# Side-chain changes in a nanobody designed against the ribosomal silencing factor RsfS

The binder covers a surface of bacterial RsfS formed by the N-terminal loop, the helix that follows it, and a strand near the C-terminus. It is a 126-residue nanobody (VHH), numbered sequentially along the chain rather than by an antibody scheme.

Target sequence: MVRPKTIAKFMLEKKATNIKIFDVRKITSITDFFIVCDASSEPQIKAILNHVSRSLKKKGMRPVNIEGQDRNDWVLIDYFDFIIHIFSEDKRAFYDIDRLWADAKITHIEDQDEK

Starting binder: QVQLVESGGGLVQAGDSLRLSCAASGRTFSEYSMAWFRQAPGKEREFVAAITSNGRIAYYADSVRGRFTISKDNAKNTVNLRMNSLKSEDTAIYYCAAILAEDFGNFDPNDGGYYWGQGTQVTVSS

Backbone model:
């Protein structure tokens, strides 16, 4: 099984920001993990989506569902055991997913090269 | 195959800073991802921070993000944890851990494959 931190690494490879892993196993039955990131543009949303999905496909994983591919503000990729969210920066604050799942165990991911 | 020794713990007051260091011995230090865990009395060991083998990606628990900084020096075989703005809830034994290159788990201390140090005590008085 691919680990959430591996997905976060794929996101960083396409310069995603504000990357968080929410461990929700103790608070909902929807999935085990949310992996969430921000993108600064519609092309970057597509780049992150394509890179993450292609990288997971090489590891033998296919999504159950993908929502929002034709949108410019939010894409959801459902892999059953985890759900990936790619937001535009503006919509990340509007949907406030961080507050909705604040009781989850949250891991933050930082790229040391961007400091 | 790797031996880890933590240092830098002590008694400090809330708001103070500390720097923990973990010295590693062994041939393959540069191949390990490194992590800090902590264990308060009566609680289970919990993840604090981790850094990839090449030092480019760091991971932080929500409770320490923005206050703690992990760094890795492959030339000196050390990993450090700079802890700023310490709080009483940071009081714990801090353990250095080496994570096997193929095991990128969710930083669960109960997963196999960790090499553990002996721990160093950090006590933050209010």
């Amino acid at each position: 099984m691919v680990r959430p931190k591996t997905i976060a690494k794929f996101m960083l490879e396409k310069k995603a920001t504000n990357i968080k892993i929410f461990d929700v196993r103790k608070i909902t039955s929807i999935t085990d993990f949310f992996i969430v990131c921000d993108a600064s543009s519609e092309p970057q949303i597509k780049a992150i989506l394509n890179h993450v999905s292609r990288s997971l496909k090489k590891k033998g994983m296919r999504p159950v569902n993908i929502e929002g591919q034709d949108r410019n503000d939010w894409v959801l990729i459902d892999y059953f055991d985890f759900i990936i969210h790619i937001f535009s920066e503006d919509k990340r604050a509007f949907y406030d997913i961080d507050r909705l799942w604040a009781d989850a165990k949250i891991t933050h991911i930082e790229d040391q090269d961007e400091k | 195959q790797v031996q880890l020794v933590e240092s830098g713990g002590g008694l400090v007051q809330a708001g103070d800073s500390l720097r923990l260091s973990c010295a590693a011995s062994g041939r393959t230090f540069s191949e390990y991802s490194m992590a800090w865990f902590r264990q308060a009395p009566g609680k289970e060991r919990e993840f604090v921070a981790a850094i990839t083998s090449n030092g480019r990606i760091a991971y932080y628990a929500d409770s320490v993000r923005g206050r703690f900084t992990i760094s890795k020096d492959n030339a000196k075989n050390t990993v450090n944890l700079r802890m700023n703005s310490l709080k009483s809830e940071d009081t714990a034994i801090y353990y250095c851990a080496a994570i096997l290159a193929e095991d990128f788990g969710n930083f669960d201390p109960n997963d196999g494959g960790y090499y553990w140090g002996q721990g160093t005590q950090v006590t933050v008085s209010s």

All structures and outcomes come from computation, not from experiment. Each round changes the binder and compares it with the parent, the best design up to that point.

Initially, CDR2 and the adjoining framework pair through their backbone with the target's Ile106 to Gln112, while CDR3 lies against its Arg3, Lys5 and Phe33.

## Round 1: A58V and F107M

Ala58 in CDR2 makes backbone hydrogen bonds with target Glu110 and touches Gln112, while Phe107 in CDR3 rests on target Lys5 and Thr107. In the variant, the predicted interaction is essentially preserved, and the parent stays. Val58 keeps the backbone pairing and adds side-chain contact with Glu110, whereas Met107 retains only Thr107.

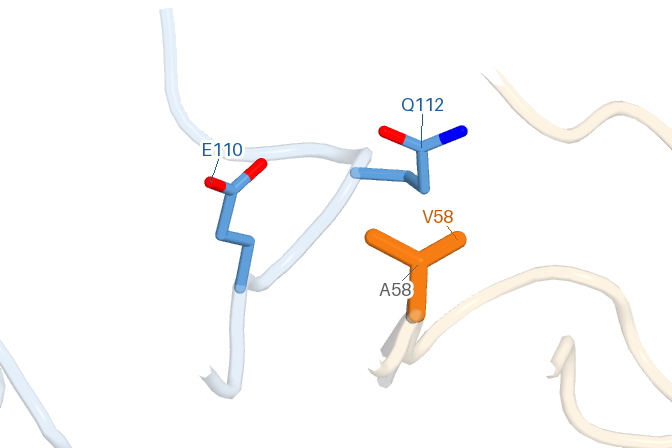
A58V beside target Glu110 and Gln112, with the old side chain gray, the new one orange and target residues blue. These views use one predicted model apiece and draw its polar contacts as dashes; some don't hold up in repeat predictions, and the text doesn't count them.

## Round 2: R56N, Y59H and G105W

In CDR2, Arg56 pairs with the backbone of target Gln112 and forms a salt bridge with Asp113, and Tyr59 contacts target Lys5, Thr107 and Ile109. Gly105 in CDR3 grazes target Arg3 and Lys5. Relative to the parent, these changes make a far poorer predicted binder and are dropped. No reliable pose emerges. Tryptophan may not fit in glycine's place, but the CDR2 changes could also be responsible.

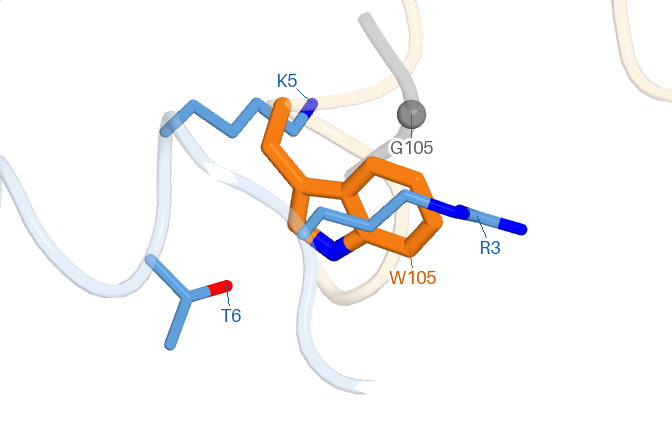
G105W overlaid on the parent's pose, near target Arg3, Lys5 and Thr6.

## Round 3: A58V, D103E and N106Q

Ala58 pairs with target Glu110. In CDR3, Asp103 forms a salt bridge with target Arg3, and Asn106 leans on target Phe33. The changes leave predicted affinity about the same and are not kept. Val58 again packs against Glu110, Gln106 still reaches Phe33, and Glu103 trades the salt bridge for a backbone hydrogen bond to Arg3, suggesting that the bridge is replaceable.

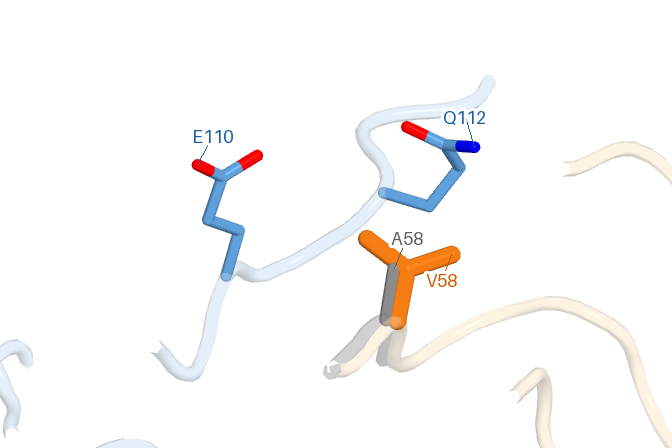
A58V with target Glu110 and Gln112.

## Round 4: D103Y

Here the only change is to Asp103, the salt-bridge partner of target Arg3. In the D103Y variant, the modelled interaction is greatly weakened, so the parent stands. The binder has no dependable placement. Since glutamate was tolerated without the bridge, the ring's bulk or the loss of negative charge near a basic patch is the likelier cause.

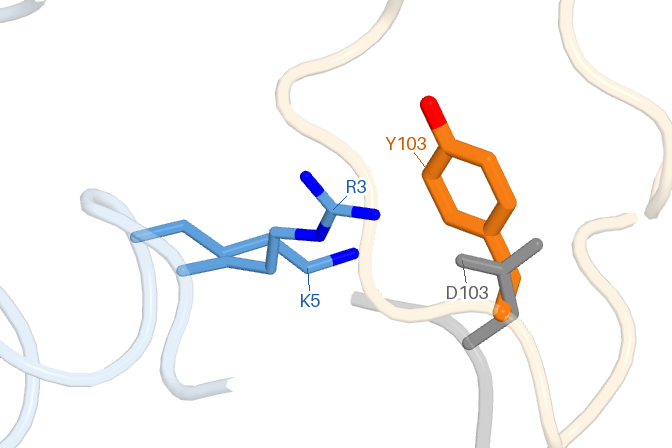
D103Y near target Arg3 and Lys5.

## Round 5: N106D, F107M and P109Y

Within CDR3, Asn106 contacts target Phe33, Phe107 contacts target Lys5 and Thr107, and Pro109 has no steady partner. The changes make a better predicted binder, which becomes the parent. Asp106 forms a salt bridge with Lys5 and touches target Arg3 and Pro4. Met107 only brushes Lys5, and Tyr109 stays clear of the target. Elsewhere, the binder's Phe47 meets Lys5, and its Tyr59 hydrogen-bonds to that residue's backbone. A better fit around Lys5 may explain the gain, though no single change can be credited.

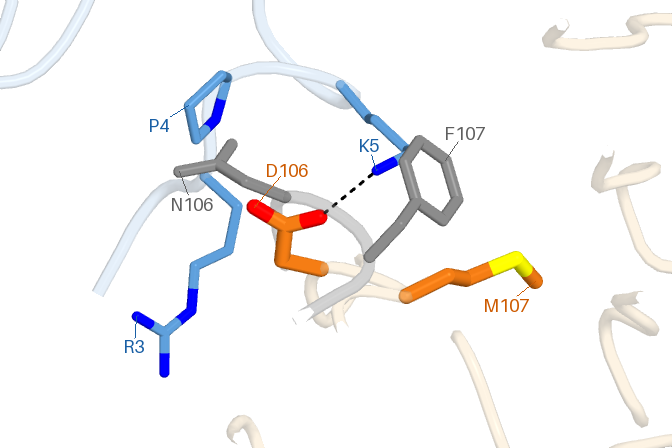
N106D and F107M near target Arg3, Pro4 and Lys5, with the old binder overlaid on the new pose.

## Round 6: D106H, D108M and D111E

In CDR3, Asp106 and Asp111 form salt bridges with target Lys5 and Arg3 respectively, and Asp108 skims target Arg25. The changes decrease predicted affinity and are discarded. The binder docks differently, with His106 at target Arg71 and Asp73, Met108 on target Tyr95, and Glu111 without a steady contact. Removing two acids may loosen the loop's hold on the original basic patch.

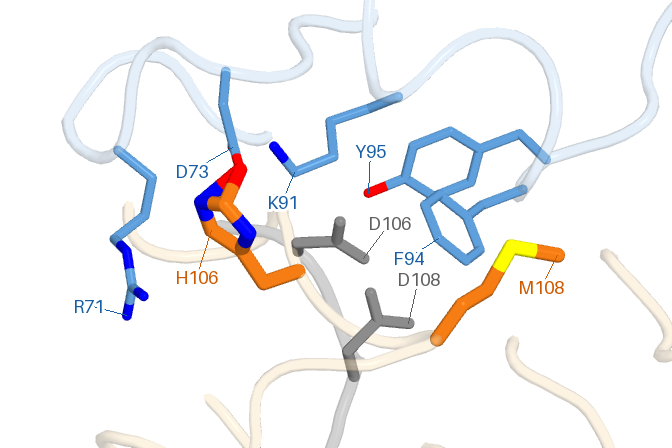
D106H and D108M near target Arg71, Asp73 and Tyr95, with the old binder overlaid on the new pose.

## Round 7: Y59T and D106S

Tyr59 in CDR2 hydrogen-bonds to the backbone of target Lys5 and packs against Lys5, Thr107 and Ile109, while Asp106 offers Lys5 an opposite charge. In this variant, the computed interaction is much weaker, and the parent remains. The pose is unresolved. Threonine is probably too short to span helix and strand as tyrosine does, although D106S is not tested separately.

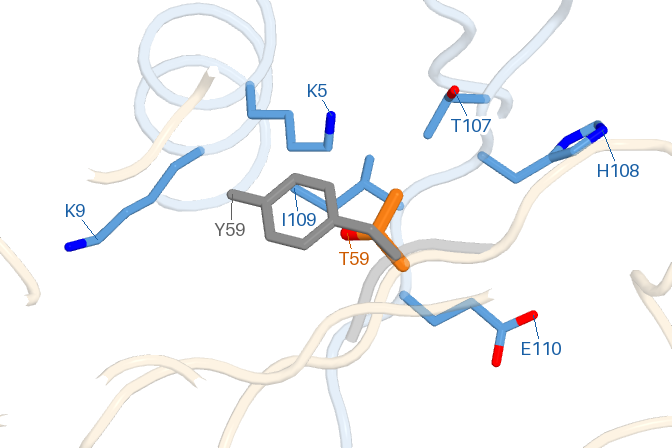
Y59T overlaid on the parent's pose, near target Lys5, Thr107 and Ile109.

## Round 8: D106N and D108K

Asp106 bridges to target Lys5, and Asp108 lies at the edge of target Arg25. Relative to the parent, the pair makes a far poorer predicted binder and is set aside. No convincing complex forms. The starting design docked with Asn106, so suspicion falls more on Lys108, which brings positive charge toward an arginine.

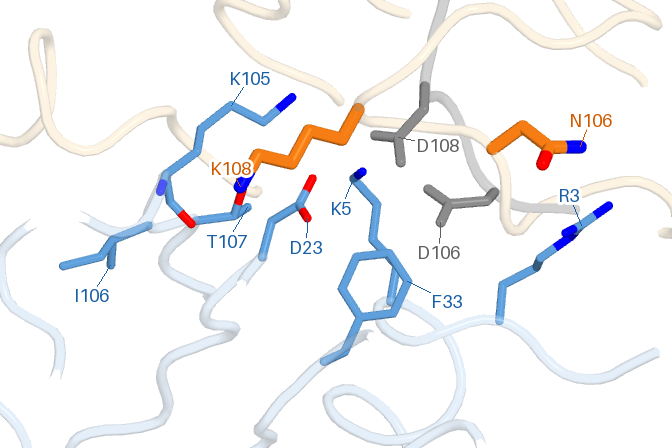
D106N and D108K overlaid on the parent's pose, near target Arg3, Lys5, Asp23 and Phe33.

## Round 9: I57K and M107F

Ile57 in CDR2 nestles against target Lys9, Leu12 and Ile109, and Met107 lightly touches target Lys5. The changes sharply decrease predicted affinity and are not retained. The model finds no trustworthy pose. Lysine would put a charge on a greasy patch beside another lysine, but the returning phenylalanine may contribute too.

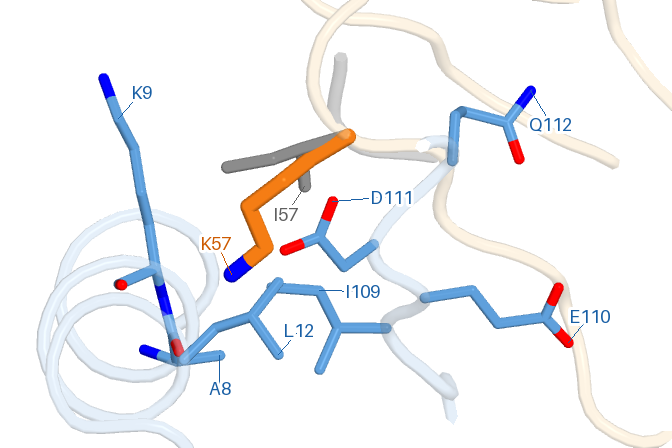
I57K overlaid on the parent's pose, near target Lys9, Leu12 and Ile109.

## Round 10: A58V and G113K

Ala58 pairs with target Glu110, and Gly113 in CDR3 makes no lasting contact. In the variant, the predicted interaction is strengthened, and it becomes the parent. Val58 adds packing on Glu110, and the binder's Met107 now reaches target Pro4 and Ile21. Lys113 sits near the like charge of target Arg3, so its own contacts do not explain the gain. A58V brought no advantage in earlier combinations, leaving the credit uncertain.

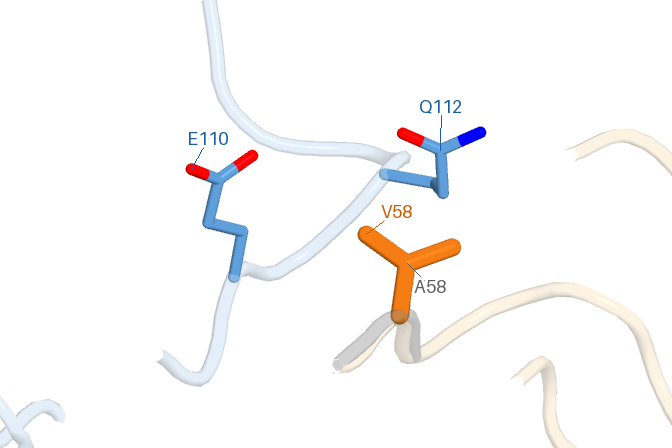
A58V against target Glu110 and Gln112.

## Round 11: S53A, R56K and E102T

In CDR2, Ser53 has no steady partner, while Arg56 pairs with target Gln112 and bridges to Asp113. Glu102 in CDR3 has a backbone hydrogen bond with target Arg3. These changes make a far poorer predicted binder and are dropped. Ala53 remains out of contact, Lys56 keeps only the backbone pairing, and Thr102 loses Arg3. Hydrogen bonds from the binder's Tyr59 to target Lys5 and from its Phe104 to target Thr6 also vanish, suggesting a looser grip on the N-terminal region.

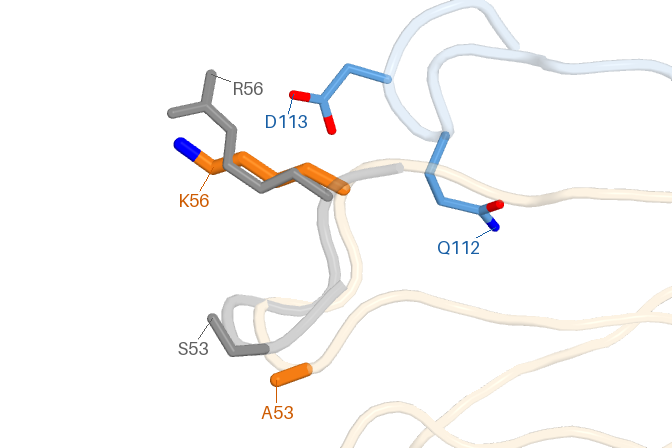
R56K and S53A, with target Gln112 and Asp113.

## Round 12: I57Y, V58Q and F104W

Ile57 contacts target Lys9 and Leu12, and Val58 contacts target Glu110 and Gln112. Phe104 in CDR3 lies on target Lys5, with a backbone hydrogen bond to Thr6. The changes greatly decrease modelled affinity, so the parent stays. The binder cannot be placed reliably. Each replacement is larger, so crowding is plausible, though its location is unknown.

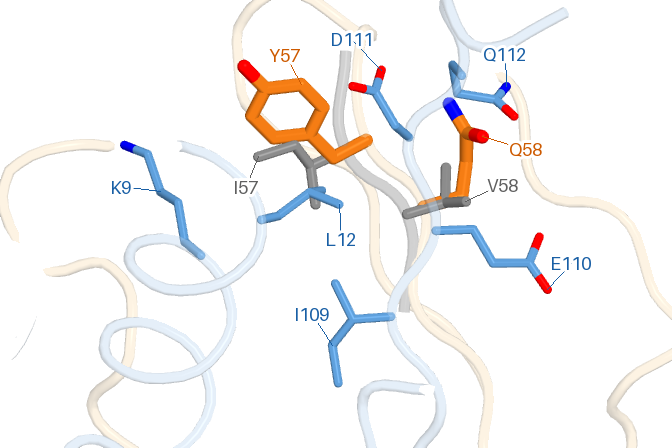
I57Y and V58Q overlaid on the parent's pose, near target Lys9, Leu12, Glu110 and Gln112.

## Round 13: N54D and E102T

Asn54 in CDR2 has no consistent contact, and Glu102 bonds to target Arg3. In this variant, the predicted interaction is weakened, and neither change is kept. Both new residues stand apart from the target, and the binder's Met107 loses target Pro4 and Ile21. E102T has now appeared in two setbacks, hinting that Glu102 helps position CDR3.

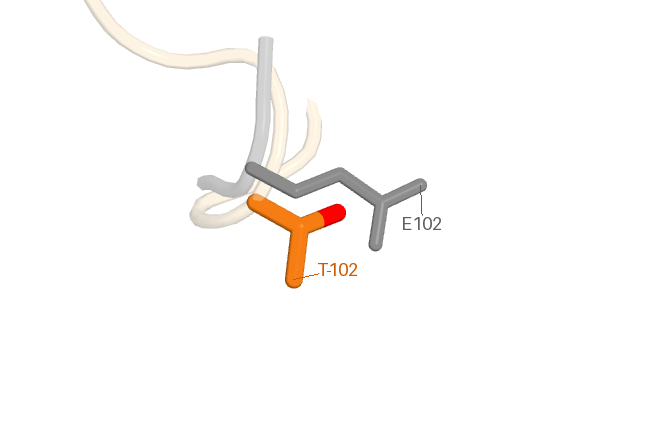
E102T, with no target residue close enough to be drawn.

## Round 14: S53A and R56K

Ser53 has no regular partner, and Arg56 engages target Gln112 and Asp113. Relative to the parent, the pair makes a better predicted binder and is carried forward. Ala53 makes no steady contact, and Lys56 keeps the backbone pairing without the salt bridge, so the contacts do not explain the improvement. This variant differs from that of round 11 only in retaining Glu102, which traces that large loss to E102T.

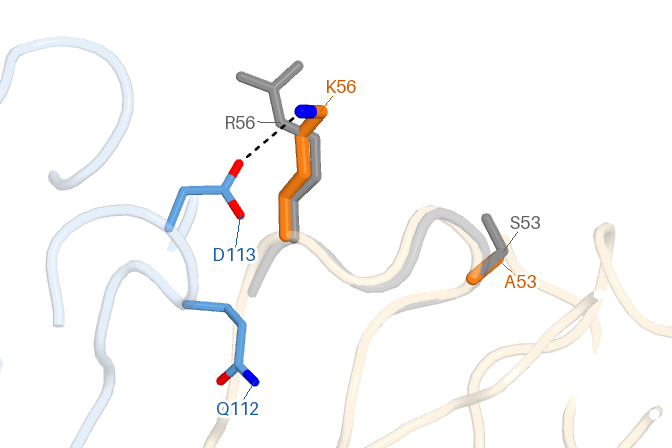
R56K and S53A beside target Gln112 and Asp113.

## Round 15: D106G

In the current parent, Asp106 only grazes target Val2, Arg3 and Lys5, and its earlier salt bridge is absent. The D106G change increases predicted affinity and gives the new parent. Gly106 makes a backbone hydrogen bond to Lys5, and the binder's Lys113 is no longer close to Arg3, although its Asp108 nears the like charge of target Asp23. Glycine probably lets the main chain approach the target more closely.

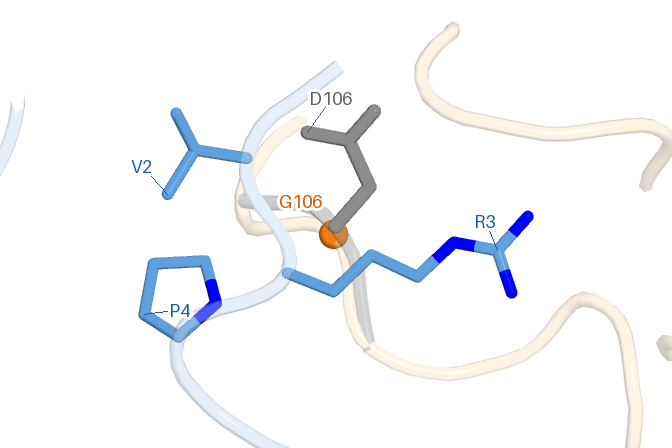
D106G near target Val2, Arg3 and Pro4.

## Round 16: D103T, F104M and G112H

In CDR3, Asp103 brushes target Arg3, Phe104 engages target Lys5 and Thr6, and Gly112 just reaches target Met1. In the variant, the computed interaction is greatly weakened, and the parent is retained. No credible pose is found. The lost acid, the lost ring or the added bulk at position 112 could each unsettle the loop.

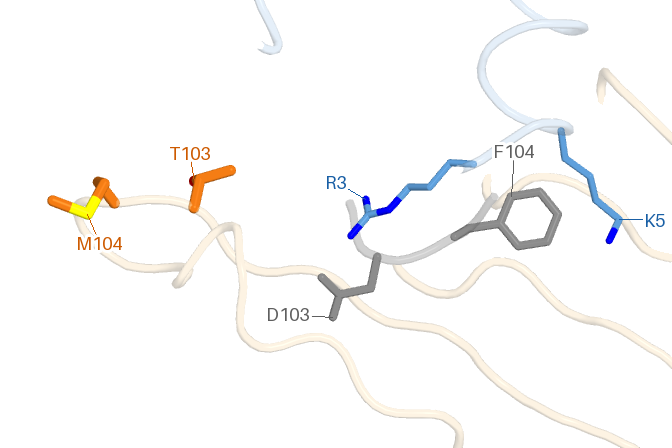
F104M and D103T overlaid on the parent's pose, near target Arg3 and Lys5.

## Round 17: M107F

Met107 now sits among target Pro4, Lys5, Ile21 and Phe33. Relative to the parent, M107F makes a far poorer predicted binder and is discarded. Phe107 keeps all these partners and adds target Thr107, so lost contacts are not the explanation. Flexible methionine may suit the remodelled loop better than a rigid ring, although exchanging the two made little difference alongside A58V in round 1.

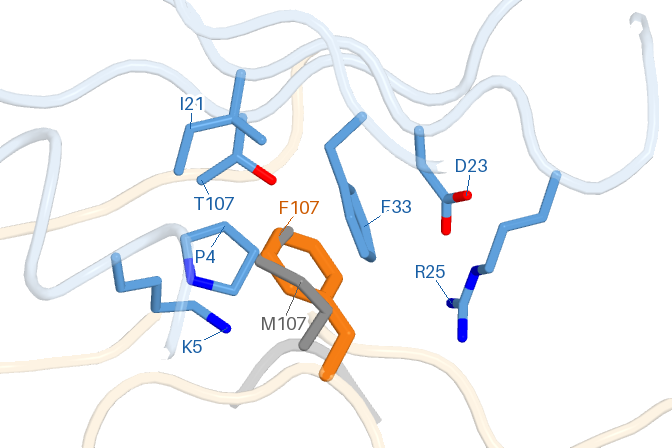
M107F among target Pro4, Lys5, Ile21, Phe33 and Thr107.

## The resulting design

The best design is that of round 15, carrying S53A, R56K, A58V, N106G, F107M, P109Y and G113K. It is predicted to bind far better than the start, with a confidently modelled interface.

Final binder: QVQLVESGGGLVQAGDSLRLSCAASGRTFSEYSMAWFRQAPGKEREFVAAITANGKIVYYADSVRGRFTISKDNAKNTVNLRMNSLKSEDTAIYYCAAILAEDFGGMDYNDGKYYWGQGTQVTVSS

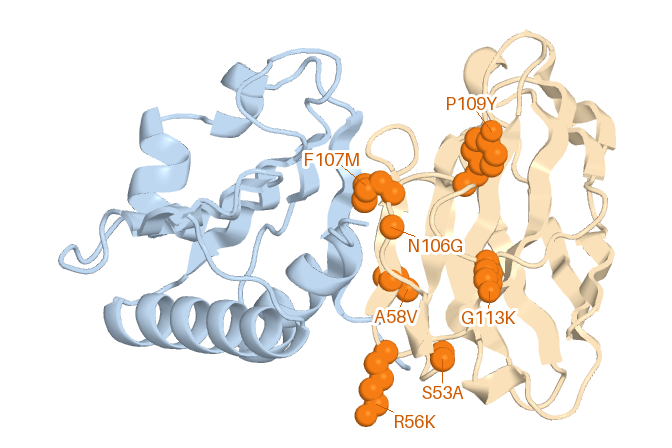
The final complex, with the target pale blue, the binder pale orange and side chains that differ from the start as orange spheres.

## What the target wants from a binder

The predictions favor backbone pairing of binder positions 56, 58, 60 and 62 with target Gln112, Glu110, His108 and Ile106, supported by a salt bridge from binder Arg65 to Glu110. They retain nonpolar Ile57 against target Lys9 and Leu12, a small side chain at 58, and Tyr59 between target Lys5 and Ile109. The salt bridge at 56 appears dispensable.

In CDR3, they favor Glu102 and an acid at 103 near target Arg3, and Phe104 on target Lys5. Glycines at 105 and 106 bond to Lys5 through their backbone, flexible Met107 fits among target Pro4, Ile21 and Phe33, and Asp108 pairs with target Arg25.

The clearest changes to avoid are threonine at 102, tyrosine at 103 and, in the final loop, phenylalanine at 107. Lysine at 57 or 108, smaller residues at 59 and tryptophan at 104 or 105 also fare badly in the predictions, but are tested only alongside other changes.